Student: The target is the lipoyl-binding domain of mouse mitochondrial pyruvate dehydrogenase protein X component: PIKVLMPSLSPTMEQGNIVKWLRKEGEAVSAGDSLCEIETDKAVVTLDANDDGILAKIVVEEGAKNIQLGSLIALMV

The starting binder is this nanobody: QLQLVESGGGLVQAGGSMRLSCAASRNFAGMDMGWHRQAPGKQRELVAKIGWGFTLYADSVKGRFTISRDNTKNTVYLQMNSLKVEDTAVYYCAADWTGKNDAYWGQGTQVTVSS

Predicted starting complex, target first:
Amino acid sequence: PIKVLMPSLSPTMEQGNIVKWLRKEGEAVSAGDSLCEIETDKAVVTLDANDDGILAKIVVEEGAKNIQLGSLIALMV
Amino acid sequence: QLQLVESGGGLVQAGGSMRLSCAASRNFAGMDMGWHRQAPGKQRELVAKIGWGFTLYADSVKGRFTISRDNTKNTVYLQMNSLKVEDTAVYYCAADWTGKNDAYWGQGTQVTVSS
């Protein structure tokens, strides 16, 4: 499985919030499909799937706050 | 150590397209790759980032720009369509270890969009 980690959105980012998941566990996705919205104090961005696949596991649930940079947030297959 | 070299910039008319390339001196396994830009008098801002399993874009470019990579060529691309004058900037390639803030930066390539 491919590990999706909380990415760095700026040089000073330490954590982000998972605002919303736009796909459900087990859902097939195509490259470019939106997966979730991530919020920092600087921005809200939408994290998209890079390849076709399946969102196998949501590790950090919608609404979770203060998720450290580099934390595992999802698994893709 | 890791070196990033951008290419593909230049002058383009508004509405046009351009593709930037960023060649890495070695493979970038374990790294997130991105593009940032800096317009005159402005702060450098994130344009796009590609990691393992995800892409993301600044709102100002979403739907117009596409980031991609070719791991066999150690190269990252930024396809820029429907260019606007406000896209004029120096574009920088960046790499950071996944989950970290430490970035390697290229020298930048100028993109100028004329009306």

Where do they meet?

Tutor: Numbering each chain sequentially, without an antibody scheme, the binder's G53 and T55 in CDR2 make backbone hydrogen bonds with target N50 and D48. Binder F54 rests on target P7 and L47, and CDR3 reaches target L5, P11, M13 and L69. From the framework, L46 meets target L9 and K62 forms a salt bridge with target D48. All structures and outcomes here are model predictions, untested by experiment.

Student: Can the binder mutation W52I be regarded as beneficial?

Tutor: Yes, it is predicted to help, and this candidate becomes the parent, the best design so far and the base for further mutations. Both side chains only graze target I2, K3 and V4 from CDR2, so the contacts don't explain the gain.

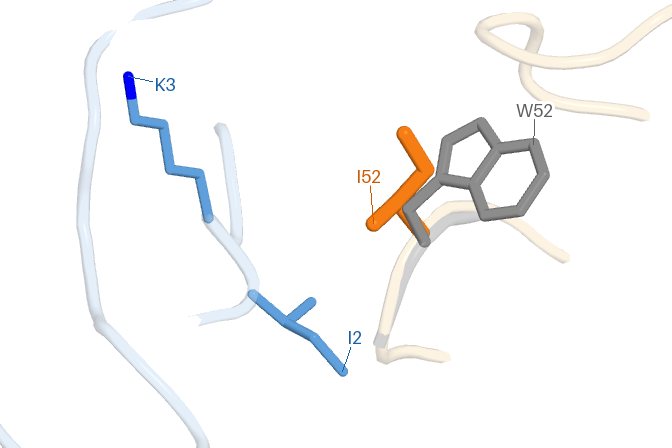
W52I, with the old side chain gray, the new one orange, and target I2 and K3 blue. Each close-up shows one of several predicted models, with close polar atoms joined by dashes; some don't hold up in repeat predictions, and the text doesn't count them.

Student: Is binding lost with D32Y?

Tutor: Yes, predicted binding declines sharply. The CDR1 aspartate only brushes target P7, and with tyrosine no reliable pose emerges. There may be too little room for a ring.

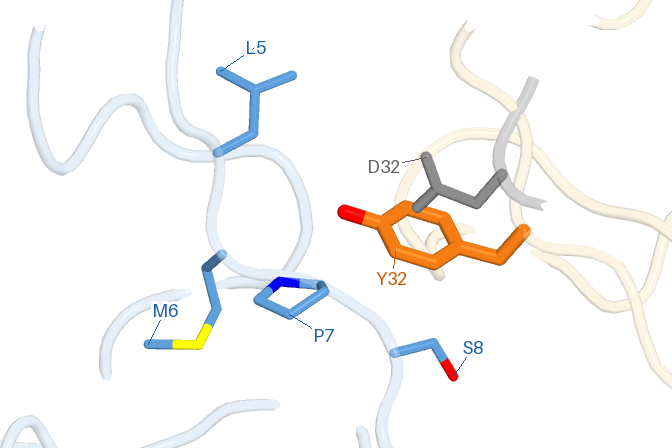
D32Y beside target L5, M6, P7 and S8.

Student: Any binding penalty from T98Q?

Tutor: None; it's a predicted bonus, and the parent takes it on. Both residues lie against target L5 from CDR3. The longer glutamine may fit better, though it finds no new partner.

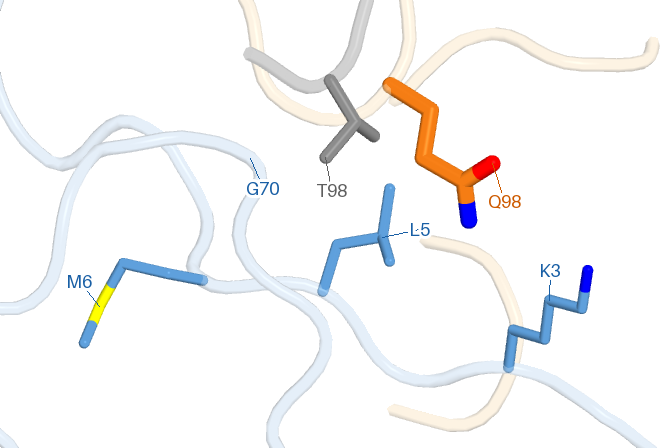
T98Q beside target K3, L5, M6 and G70.

Student: How does F54R stack up against the parent?

Tutor: Far behind it in predicted binding. Phenylalanine covers target P7 and L47, whereas the arginine candidate has no dependable pose. A charged group probably suits that nonpolar patch poorly.

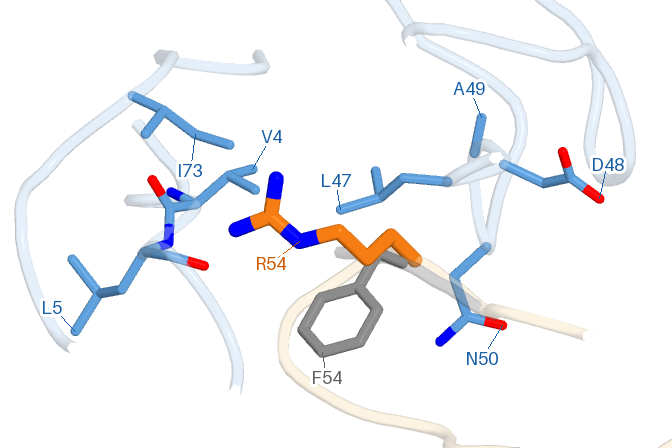
F54R laid onto the parent's pose, near target V4, L47 and N50.

Student: My colleague thinks G53S binds more poorly than the parent. Is that true?

Tutor: Yes, much more poorly, by prediction. The glycine bonds to the backbone of target N50, and the serine candidate cannot be placed with confidence. CDR2 may need a backbone shape that glycine adopts most easily.

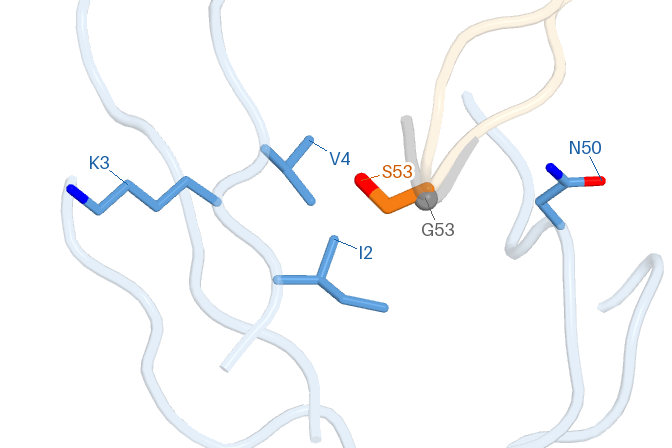
G53S laid onto the parent's pose, near target I2, K3, V4 and N50.

Student: Does G51F benefit engagement of the target?

Tutor: No, it is predicted to be very detrimental. This CDR2 glycine hardly reaches target N50. The new ring settles on target P7 and L47, while binder F54 leaves P7 and meets target I2, V4 and L35. Displacing F54 may cost more than the added contacts repay.

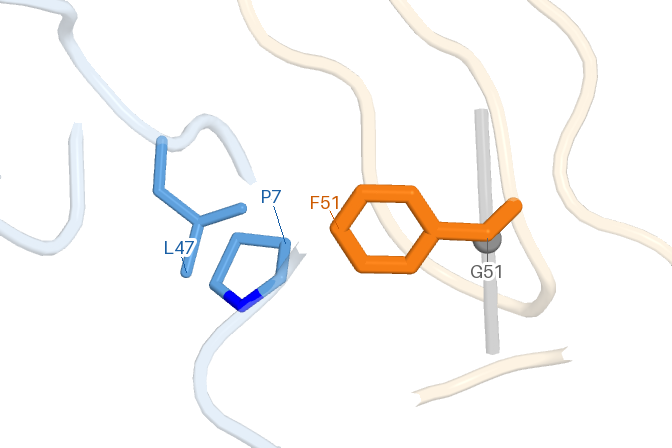
G51F beside target P7 and L47.

Student: Is binding lost with N101V?

Tutor: Yes, modelled binding declines. In the parent, this CDR3 asparagine hydrogen-bonds to target S8 and the backbone of P11 and M13, and leans on P11 and L69. Valine only skims P11, M13 and L69. A branched, nonpolar residue seems ill suited to the loop's polar groups.

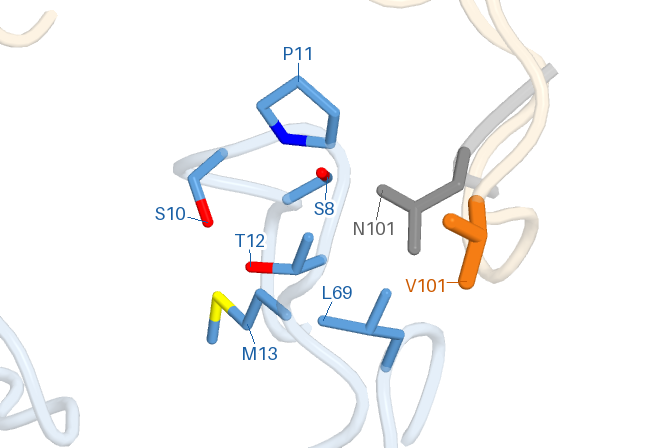
N101V beside target S8, P11, M13 and L69.

Student: Any penalty from K49Y together with F54H?

Tutor: Yes, a large predicted penalty. In the parent's CDR2, K49 hydrogen-bonds to the backbone of target S8, and F54 covers target P7 and L47. The candidate has no trustworthy pose, and this pair alone can't apportion the blame.

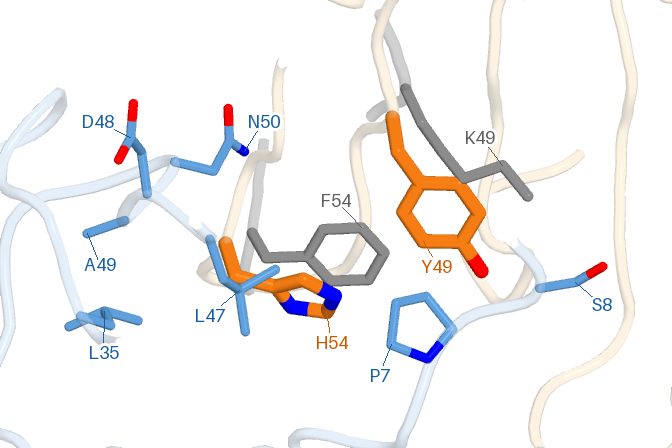
K49Y and F54H near target P7, S8 and L47.

Student: How does K49Y alone compare with the parent?

Tutor: Far behind it in the predictions, again without a reliable pose, so this mutation is damaging by itself. Tyrosine probably cannot reproduce the flexible lysine's bond to the target's S8 backbone.

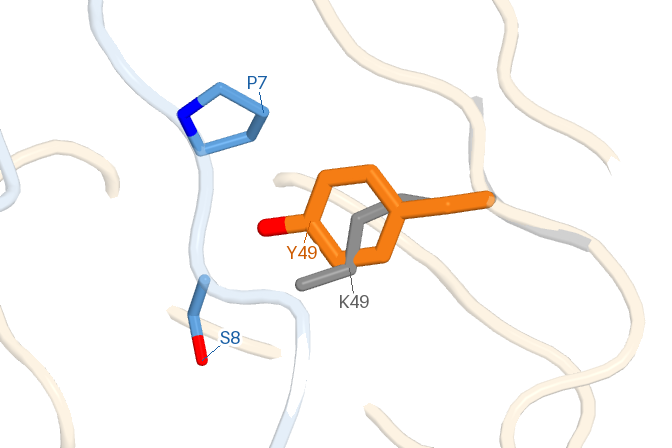
K49Y laid onto the parent's pose, near target P7 and S8.

Student: My colleague expects I50K to weaken binding. What is your opinion?

Tutor: Predicted binding is comparable, so the parent stays. In CDR2, isoleucine rests against target N50, while lysine hydrogen-bonds to it. Binder F54 and T55 also gain bonds to N50, and binder L56 meets target L47, but binder G53 loses its bond to N50. The changes may cancel out.

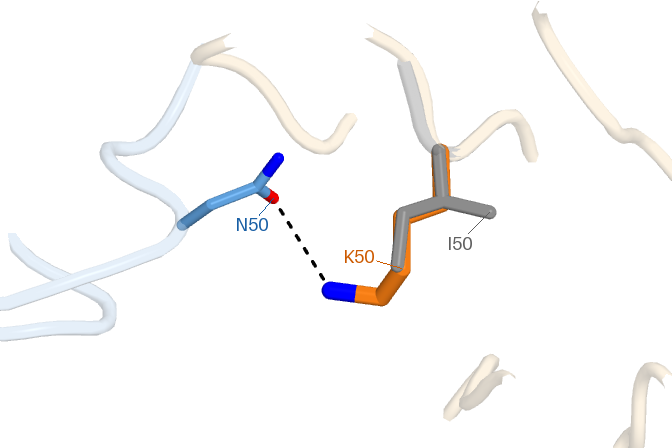
I50K beside target N50.

Student: Can N101D be regarded as beneficial?

Tutor: No, it is computed to be strongly detrimental. Asparagine's bonds to target S8, P11 and M13 disappear, and aspartate keeps no stable contact. Though similar in size, it lacks the amide donor, and its negative charge may be repelled by backbone carbonyls.

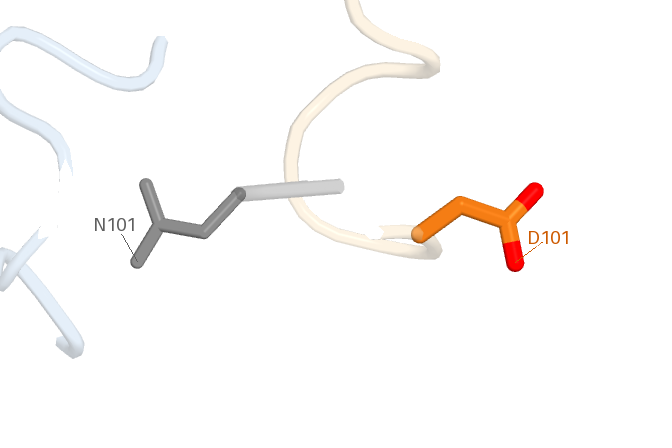
N101D with the parent laid onto the new pose, and no target residue close enough to draw.

Student: Is binding lost with G51Y plus N101V?

Tutor: Yes, predicted binding falls steeply. The parent's light contact with target N50 and its bonds to the loop around target P11 give way to an uncertain pose. N101V alone costs less, which suggests that bulk at binder position 51 adds to the harm.

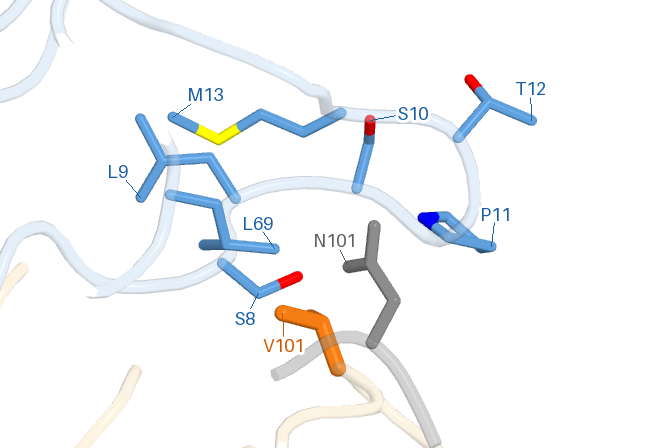
N101V from this pair, laid onto the parent's pose near target S8, P11, M13 and L69.

Student: Any penalty from F28T with L56V?

Tutor: None; the pair is a predicted bonus, and both enter the parent. Position 28 in CDR1 has no lasting target contact either way. In CDR2, L56 meets only target L9, whereas valine meets L9, V45 and L47, although binder N101 stops leaning on target P11. Broader nonpolar packing could explain the gain, but neither mutation is tried alone.

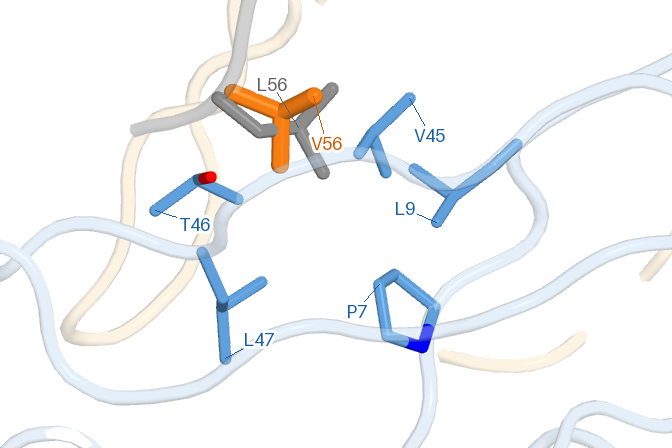
L56V beside target L9, V45 and L47.

Student: How does N101S stack up against this parent?

Tutor: Roughly level in predicted binding, and the parent keeps asparagine. Serine only grazes target S8 and L69, giving up the bonds to S8, P11 and M13. Those bonds therefore seem dispensable; being small, polar and uncharged may matter more.

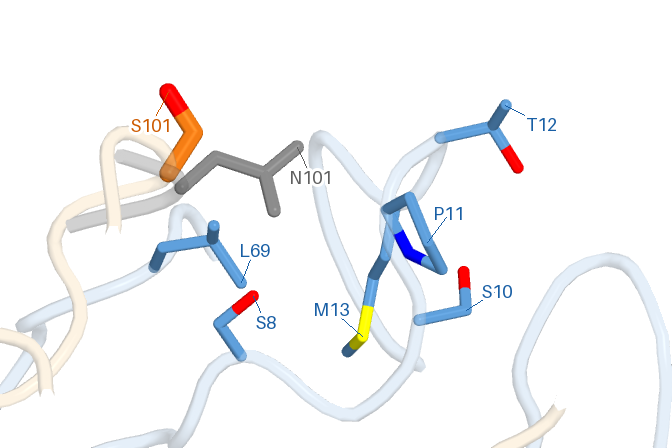
N101S beside target S8, P11, M13 and L69.

Student: Is my colleague right that G53L binds more poorly than the parent?

Tutor: Yes, by a wide predicted margin. Leucine keeps the backbone bond with target N50 and adds contacts with target I2, V4 and M76, so the contacts don't explain the loss. As with serine, backbone strain is a possibility.

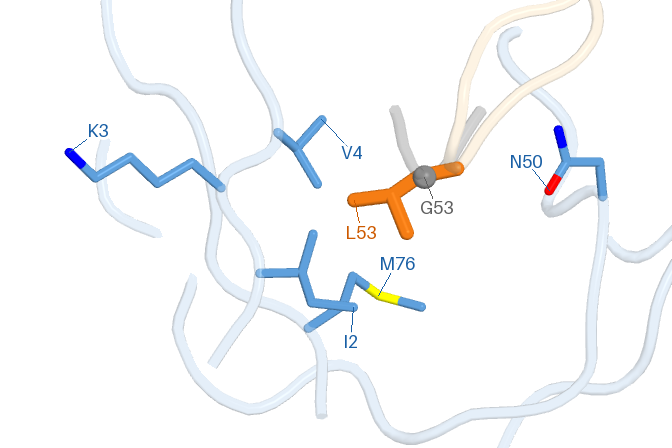
G53L beside target I2, V4, N50 and M76.

Student: Is F54T beneficial for engagement?

Tutor: No, it is predicted to be highly detrimental, with no convincing pose. Threonine is probably too small and polar to replace the ring over target P7 and L47. Since arginine also fares badly, nonpolar coverage looks important.

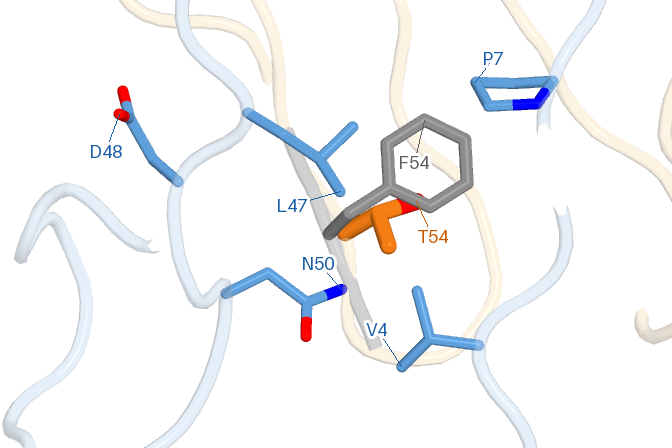
F54T laid onto the parent's pose, near target V4, P7 and L47.

Student: Is binding lost with G53Q?

Tutor: Yes, computed binding drops greatly. Where glycine pairs with target N50, glutamine leaves the pose unresolved. Small, nonpolar and long polar replacements all suffer, which points to a need for glycine itself.

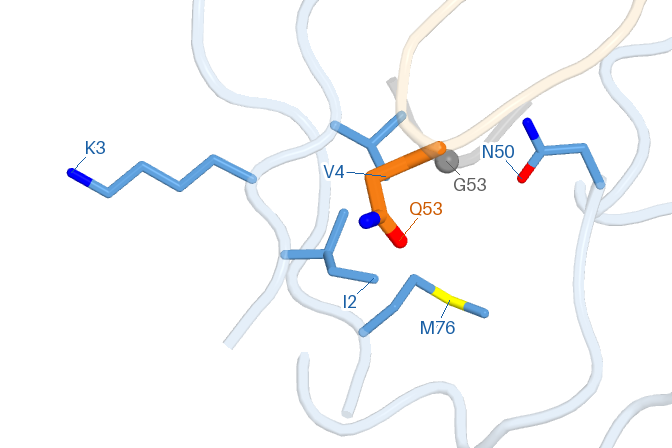
G53Q laid onto the parent's pose, near target I2, V4, N50 and M76.

Student: Any penalty from K49E with Q98L?

Tutor: Yes, a heavy predicted one. The parent's K49 bonds to target S8 and its Q98 lies on target L5, but this candidate has no credible pose. Glutamate cannot donate lysine's hydrogen bond, a plausible cause, though Q98L may contribute.

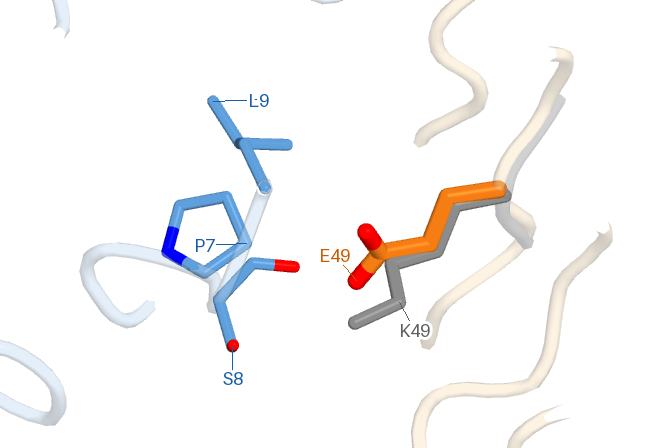
K49E beside target P7, S8 and L9.

Student: Which candidate ranks highest overall?

Tutor: The one carrying F28T, W52I, L56V and T98Q, which has a confidently modelled interface and is predicted to bind far better than the start: QLQLVESGGGLVQAGGSMRLSCAASRNTAGMDMGWHRQAPGKQRELVAKIGIGFTVYADSVKGRFTISRDNTKNTVYLQMNSLKVEDTAVYYCAADWQGKNDAYWGQGTQVTVSS

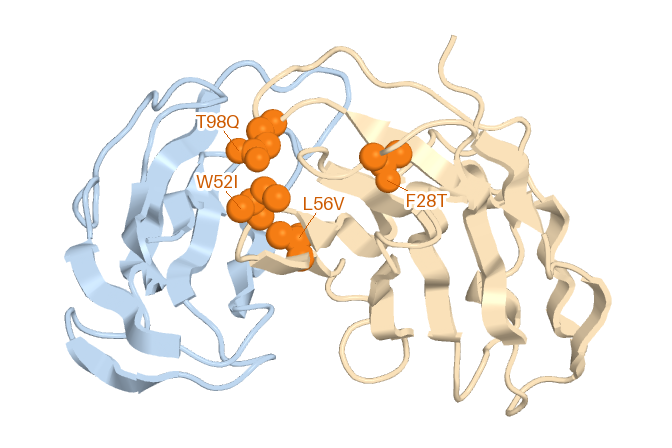
The final complex, with the target pale blue, the binder pale orange and the side chains that differ from the start as orange spheres.

Student: So what does this target want from a binder?

Tutor: The predictions favor an interface built around CDR2: lysine at 49 for the backbone of target S8, phenylalanine at 54 over target P7 and L47, and backbone bonds from G53 and T55 to target N50 and D48. Framework L46 and K62 meet target L9 and D48, though neither is varied.

They also favor isoleucine over tryptophan at binder position 52, glutamine at 98 against target L5, and, together with T28, valine at 56 against target L9, V45 and L47. Binder position 50 accepts isoleucine or lysine, and 101 prefers a small, neutral polar residue, asparagine or serine. They argue against any side chain at 53, bulky rings at 32 or 51, replacing K49 or F54, and valine or especially aspartate at 101.